Scientist: The target is the Toprim domain of the putative P4-specific DNA primase from Enterobacteria phage P4.

Target sequence: KRLWIAEGYATALTVHHLTGETVMVALSSVNLLSLASLARQKHPACQIVLAADRDLSGDGQKKAAAAADACEGVVALPPVFGDWNDAFT

Starting minibinder: SSNFPKWSELGLTFLEIDDKEGPQITVNIKPKPENLEKSKKILKGRSNAEIEENSITVILKGDSAEEVMQKVVKVIEELLQ

A model of the two together, with the target as the first chain:
């Protein structure tokens, strides 16, 4: 059983279209950590996946890693640099 | 995306996109104290809204995620009036 978390709606929609799976949308970077924690509280047994940006600075990856640590989840990166919307549209 | 700051000020905390029973977006709102009763009054009586003491959940369904998002925008516009 898998649940996705994305910061922005565009990324979330792309992930949903690719996977057919449930995506929670934090709507801002400051909400990402708290939403990850809430998601684990609501879903103790799910695999939780953070759909992160793949950027050259590494900031997107770091933000997602912190959220993943908070919810005992994992990070998924798009196959190319950019966000998931950049990769698949 | 241009509406994002107003959505946050409304108390919108997160969306949930899923398709288990067809295309659906769940809107999760914790209205600020000054907007709480107004938001409850606007949504009261709707079968797709669950109203709690300090939070509101609205479930919107349609034929595609894009169509459902249009419905989400309409609900948000109603709450902003």
């Amino acid at each position: 059983k898998r649940l996705w978390i994305a910061e922005g709606y565009a990324t979330a929609l792309t992930v949903h279209h690719l996977t057919g799976e449930t995506v929670m949308v934090a709507l801002s970077s400051v909400n990402l950590l708290s939403l990850a924690s809430l998601a684990r509280q609501k879903h103790p047994a799910c695999q939780i996946v953070l759909a992160a940006d793949r950027d050259l600075s590494g900031d997107g990856q770091k933000k997602a890693a912190a959220a993943a640590d908070a919810c005992e989840g994992v990070v998924a990166l798009p196959p190319v640099f950019g966000d998931w919307n950049d990769a698949f549209t | 995306s241009s509406n994002f700051p107003k959505w946050s000020e409304l108390g919108l905390t997160f969306l949930e996109i899923d398709d288990k029973e067809g295309p659906q977006i769940t809107v999760n709102i914790k209205p600020k104290p000054e907007n709480l009763e107004k938001s409850k009054k606007i949504l009261k009586g709707r079968s797709n809204a669950e109203i709690e003491e300090n939070s509101i959940t609205v479930i919107l369904k349609g034929d595609s995620a894009e169509e459902v998002m249009q419905k989400v925008v309409k609900v948000i516009e109603e709450l902003l009036q």

All structures and binding changes here come from computational prediction, not laboratory measurement.

What happens if the binder's phenylalanine 4 goes to tyrosine, aspartate 18 to serine and aspartate 19 to threonine?

Colleague: Predicted affinity falls, so the start remains the working design. In a binder loop, Tyr4 keeps the old ring's contacts with target Leu27 and Ser28 and adds a hydrogen bond to Asn31. Thr19 settles against target His16, Ser18 stays peripheral, and binder Glu16 loses target Met24. These contacts do not single out a cause.

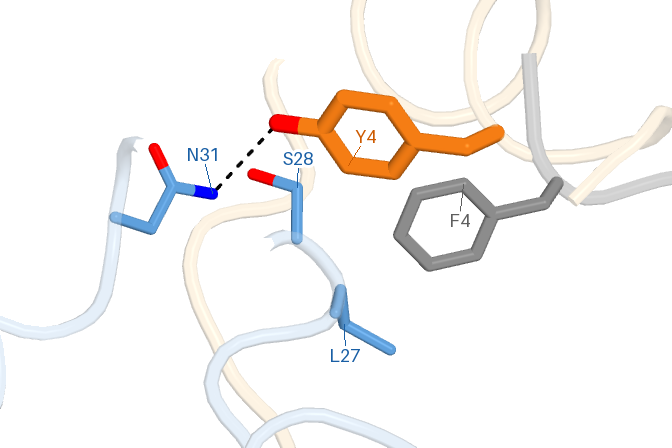
Phenylalanine 4 to tyrosine near target Leu27, Ser28 and Asn31, with the old side chain gray, the new one orange and target residues blue. Throughout, dashed lines are the polar contacts of just the one model drawn; a bond that most other predictions lack is treated as absent in the text.

Scientist: How about leucine 12 to tryptophan, leucine 15 to phenylalanine and isoleucine 17 to serine?

Colleague: That is expected to hurt badly, and the binder can no longer be placed reliably. All three sit in its first strand, where Leu15 and Ile17 form backbone hydrogen bonds with target Val25 and Val23. Ile17 also nestles among target Tyr9, Ala12, His16 and Val25. Serine may leave that largely nonpolar patch unfilled, or the new rings may crowd the strand pairing.

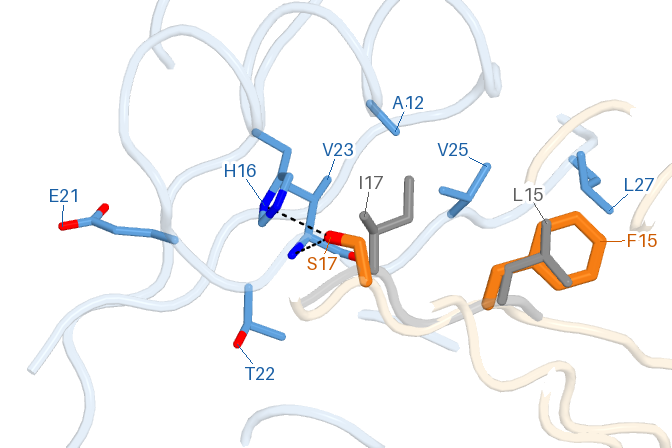
Isoleucine 17 to serine and leucine 15 to phenylalanine, with target residues including His16, Val23, Val25 and Leu27.

Scientist: And phenylalanine 4 to valine, alone?

Colleague: It is predicted to destabilize the complex slightly, so Phe4 stays. The ring rests on target Leu27 and Ser28, which the shorter valine apparently cannot reach. Binder Ser1 and Asn3 gain hydrogen bonds to target Asp83 and the Leu27 backbone, respectively, perhaps softening the loss.

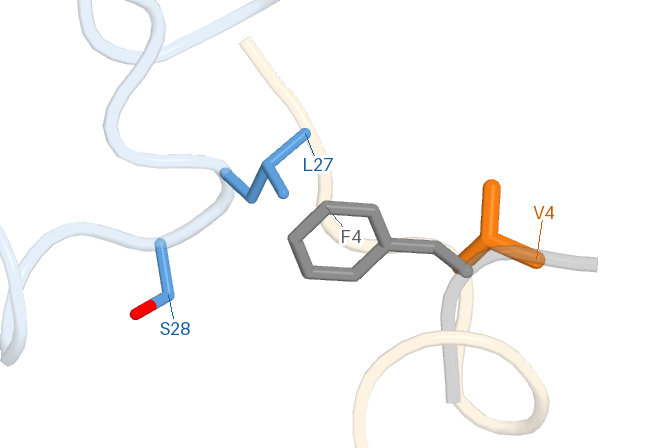
Phenylalanine 4 to valine beside target Leu27 and Ser28.

Scientist: What about phenylalanine 14 to tryptophan, aspartate 18 to asparagine and glutamate 66 to glycine?

Colleague: Predicted affinity is about the same, and none is kept. Trp14 covers the same hydrophobic target residues as phenylalanine: Met24, Leu35 and Leu38. Asn18 leans on target Thr22, while Gly66, in the binder's third helix, gives up target Leu13 and a hydrogen bond to His17. Gains and losses may cancel, or each may be small.

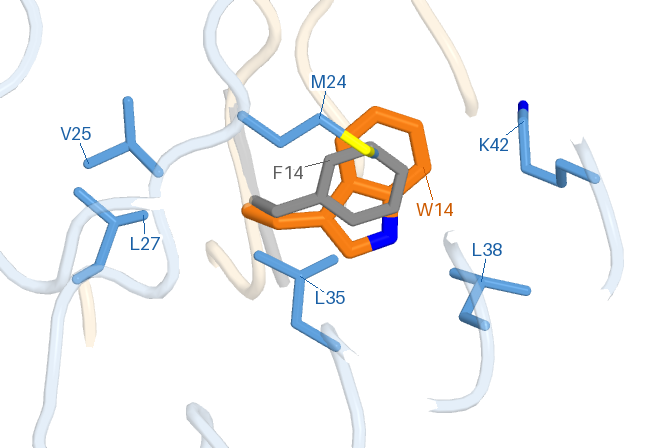
Phenylalanine 14 to tryptophan among target residues including Met24, Leu35 and Leu38.

Scientist: What does leucine 12 to glutamine do?

Colleague: Predicted affinity rises, and this becomes the working design. Leucine lay against target Leu27, whereas glutamine hydrogen-bonds to Asn31 and Ser34 on a target helix. Its amide can both donate and accept hydrogen bonds, which probably suits that polar spot. Binder Thr13 now touches target Leu27 and bonds through its backbone to Asn31. Binder Asp19 also bonds to target His16, although binder Glu16 loses its packing.

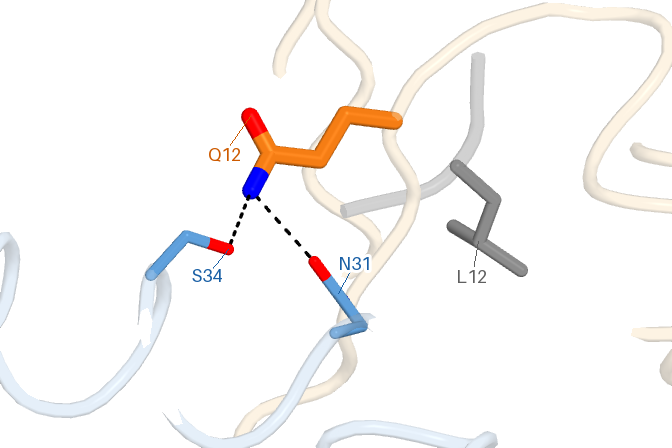
Leucine 12 to glutamine near target Asn31 and Ser34, with the old binder overlaid on the new pose.

Scientist: With Gln12 in place, how does lysine 30 to leucine fare?

Colleague: It is expected to make little difference and is not carried forward. Lys30, in the binder's second strand, has no lasting contact with the target. Leucine reaches target Leu38, but that extra hydrophobic contact seems to count for little.

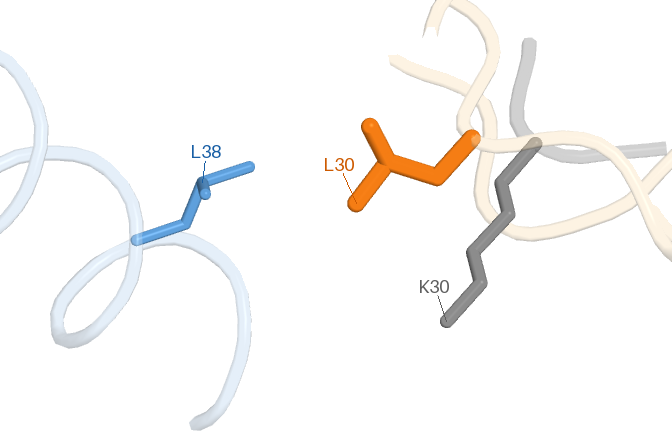
Lysine 30 to leucine beside target Leu38.

Scientist: And glutamine 12 to glutamate?

Colleague: Predicted affinity holds level, and Gln12 stays. Glutamate keeps the hydrogen bond to target Ser34, while target Asn31 loses its bonds to binder positions 12 and 13. A polar side chain that reaches Ser34 may be enough here, charged or not.

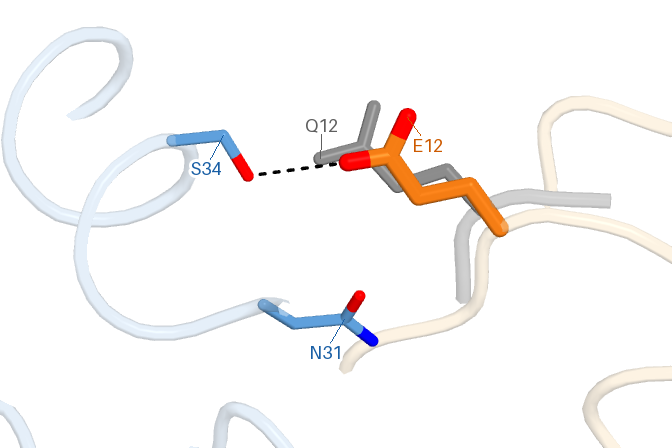
Glutamine 12 to glutamate beside target Asn31 and Ser34.

Scientist: Suppose we change phenylalanine 14 to tyrosine, leucine 15 to isoleucine and isoleucine 17 to valine?

Colleague: Together they are predicted to destabilize the complex severely, leaving no trustworthy bound arrangement. Each looks conservative, but all affect the strand that pairs with the target. Tyrosine brings a hydroxyl toward target Met24, Leu35 and Leu38, isoleucine moves a branch next to the paired backbone, and valine shortens a well-surrounded side chain. Any of these could contribute, and none is kept.

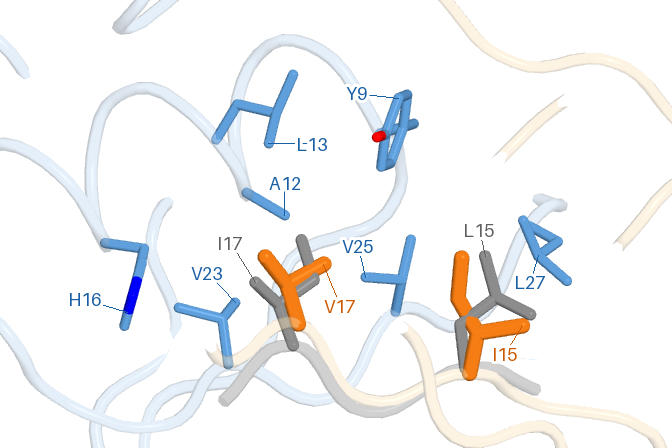
Isoleucine 17 to valine and leucine 15 to isoleucine, with target residues including Tyr9, His16, Val23 and Val25.

Scientist: What about methionine 69 to phenylalanine?

Colleague: The modelled complex is about as stable as before, so Met69 remains. From the binder's third helix, either side chain lies against target Tyr9, which appears to accept a flexible chain or a ring.

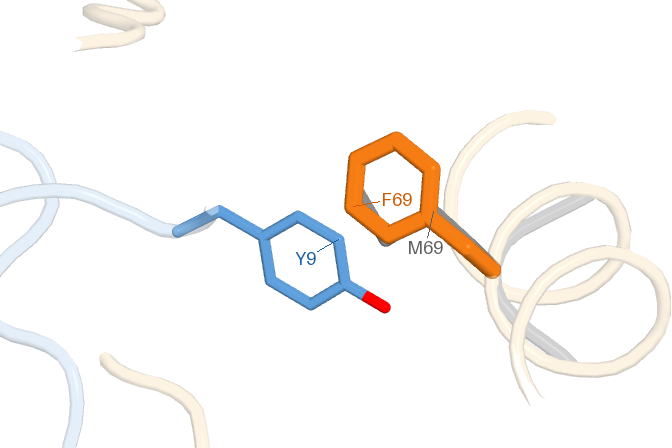
Methionine 69 to phenylalanine beside target Tyr9.

Scientist: And phenylalanine 14 to leucine by itself?

Colleague: Predicted affinity falls sharply, and the design is set aside. Phe14 spans target Met24, Leu35 and Leu38, and being hydrophobic is evidently not enough to replace it here. Leucine's shape may fit poorly, but the binder's placement is too uncertain for contacts to explain the drop.

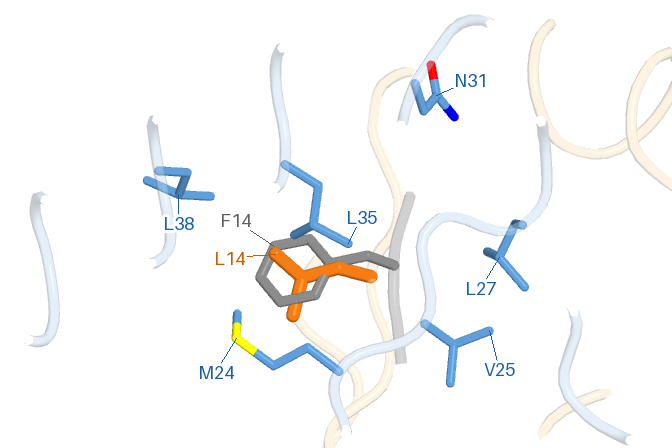
Phenylalanine 14 to leucine with target residues including Met24, Leu35 and Leu38.

Scientist: How does asparagine 28 to tyrosine turn out?

Colleague: It is expected to help slightly and joins Gln12 in the working design. Asn28, on the second strand, made no consistent contact, whereas tyrosine reaches target Met24, Leu38 and Lys42. Its broad ring plausibly suits those nonpolar side chains and the lysine's hydrocarbon stem. Binder Phe14 meanwhile leaves target Met24 and picks up Ala26, Asn31 and Ser34.

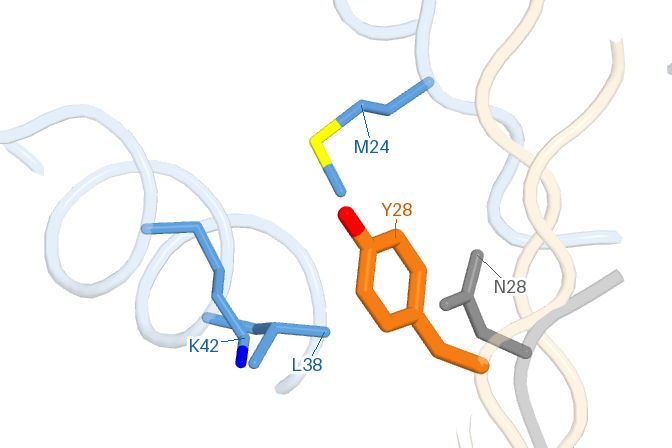
Asparagine 28 to tyrosine beside target Met24, Leu38 and Lys42.

Scientist: On that background, what does phenylalanine 14 to valine do?

Colleague: Predicted affinity barely moves, and the working design is unchanged. Valine keeps target Ala26 and Leu35 but lets go of Asn31, Ser34 and Leu38. Since valine is smaller than leucine, size alone cannot explain the earlier drop. Binder Tyr28 may now cover enough of the patch to make the ring dispensable, or valine's preference for strands may matter. The different backgrounds leave this open.

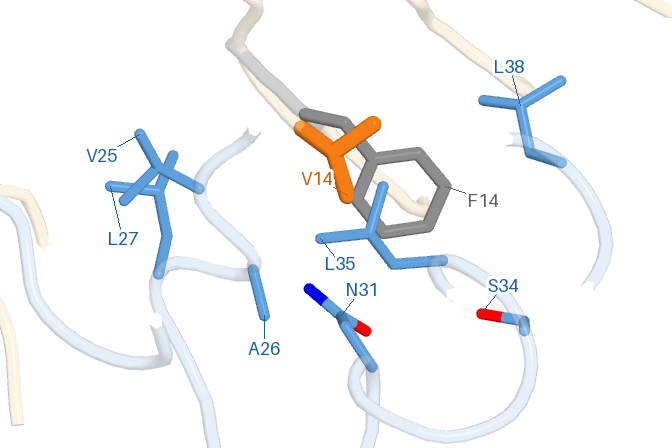
Phenylalanine 14 to valine with target residues including Ala26, Leu35 and Leu38.

Scientist: What if phenylalanine 14 to valine comes with threonine 13 to valine and aspartate 18 to serine?

Colleague: Predicted affinity rises slightly, and all three enter the working design. Val14 meets target Ala26, Asn31 and Leu35. Val13 only grazes target Leu27, where threonine had packed, and Ser18 rests against target Thr22 in place of a hydrogen bond. The contacts offer no clear reason for the gain, so the credit stays with the combination.

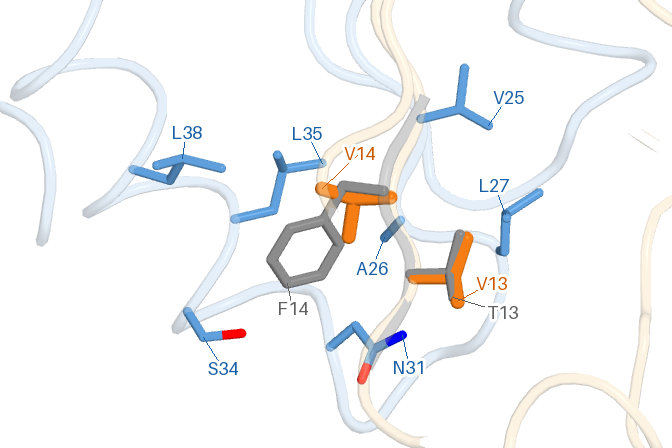
Phenylalanine 14 to valine and threonine 13 to valine, with target residues including Ala26, Leu27, Asn31 and Leu35.

Scientist: And changing serine 18 back to aspartate?

Colleague: That is predicted to be neutral, so Ser18 stays. Aspartate regains its hydrogen bond to target Thr22, and binder Lys20 bonds there too, no longer sitting near the like charge of target Lys1. Serine therefore seems unlikely to account for the preceding gain by itself.

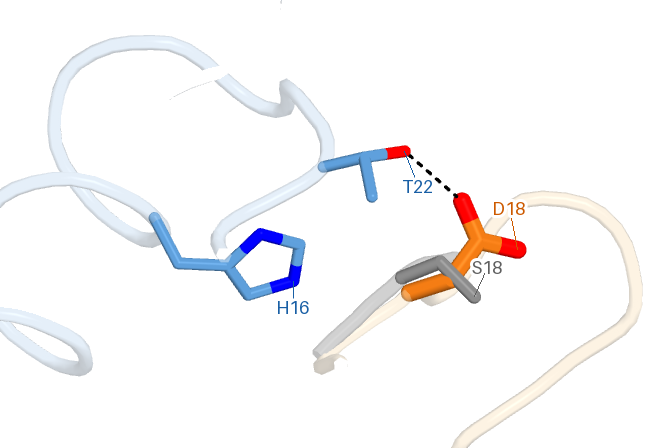
Serine 18 to aspartate near target His16 and Thr22.

Scientist: How about leucine 15 to methionine, glutamate 16 to serine and tyrosine 28 to phenylalanine?

Colleague: No real change in binding is expected, and none is adopted. Met15 preserves the backbone pairing with target Val25 and adds contact with Tyr9. Ser16 loses glutamate's hydrogen bond to target His43 and only brushes Thr22 and Met24, while Phe28 has no persistent contact. Gains elsewhere, including a backbone bond from binder Val13 to target Asn31, may compensate.

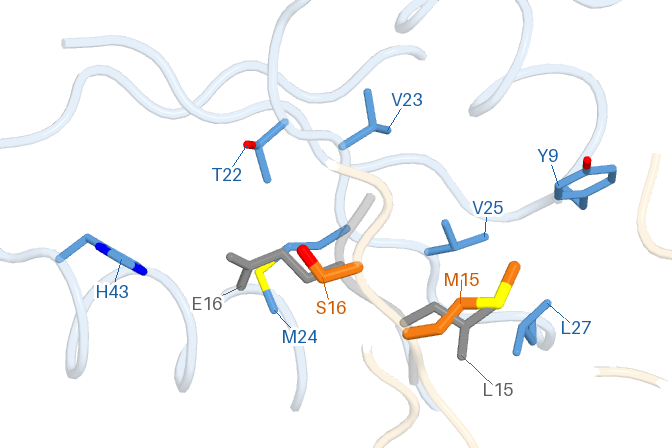
Leucine 15 to methionine and glutamate 16 to serine, with target residues including Tyr9, Thr22, Val25 and His43.

Scientist: What does glutamate 66 to tyrosine do?

Colleague: Predicted affinity stays roughly where it was, and Glu66 is retained. Glutamate touches target Leu13, whereas tyrosine finds no stable partner. As the glycine design also hinted, that contact seems dispensable.

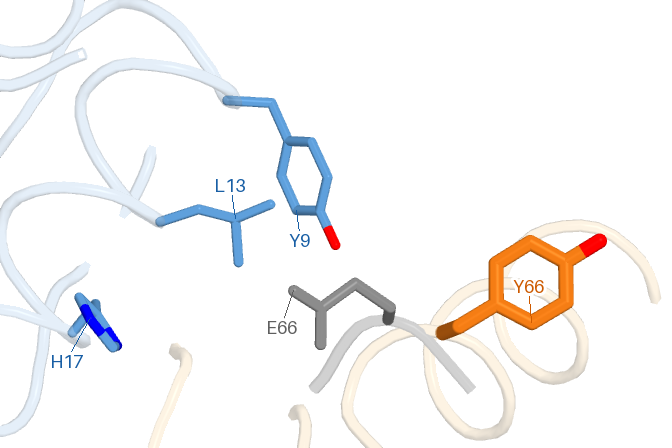
Glutamate 66 to tyrosine near target Tyr9, Leu13 and His17.

Scientist: And serine 2 to phenylalanine, glutamate 66 to aspartate and valine 68 to alanine?

Colleague: They are expected neither to help nor to hurt overall, so the working design stands. Phe2 lies against target Tyr9, which serine only skimmed, and Asp66 trades target Leu13 for a hydrogen bond to Tyr9. Binder position 68 makes no regular contact either way. Again, new contacts need not raise predicted affinity.

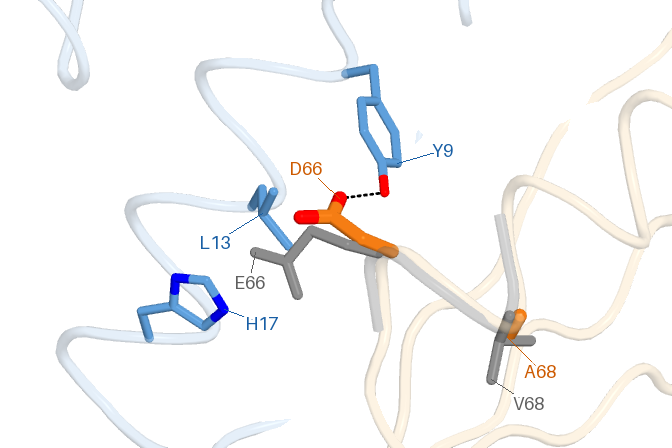
Glutamate 66 to aspartate and valine 68 to alanine, with target Tyr9, Leu13 and His17.

Scientist: Which design comes out best overall?

Colleague: The one carrying leucine 12 to glutamine, threonine 13 to valine, phenylalanine 14 to valine, aspartate 18 to serine and asparagine 28 to tyrosine. Its predicted binding is far better than the start's, and its interface is modelled with confidence.

Its sequence: SSNFPKWSELGQVVLEISDKEGPQITVYIKPKPENLEKSKKILKGRSNAEIEENSITVILKGDSAEEVMQKVVKVIEELLQ

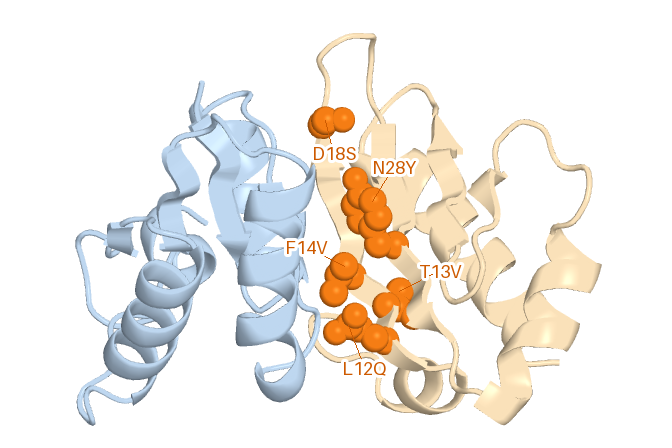
The whole final complex, with the target pale blue, the binder pale orange and side chains that differ from the start as orange spheres.

Scientist: So what does this target want from a binder?

Colleague: The predictions favor a strand that pairs with target Val23 and Val25, with hydrophobic side chains at binder positions 15 and 17. Leucine or methionine serves at 15. Isoleucine is the safest choice at 17, though its replacements only came alongside other mutations.

Around that strand, they favor glutamine or glutamate at binder position 12, reaching target Ser34. More mildly, they favor tyrosine at 28 over target Met24, Leu38 and Lys42, and phenylalanine rather than valine at 4, against target Leu27. Binder position 14 needs a suitably shaped nonpolar group facing target Leu35: phenylalanine, apparently tryptophan, or valine, which was only introduced after Tyr28. Binder positions 18, 30, 66 and 69 look tolerant.

The predictions argue against leucine at 14, at least without Tyr28, and against changing 15 and 17 together with a strand neighbor, even when each mutation looks conservative.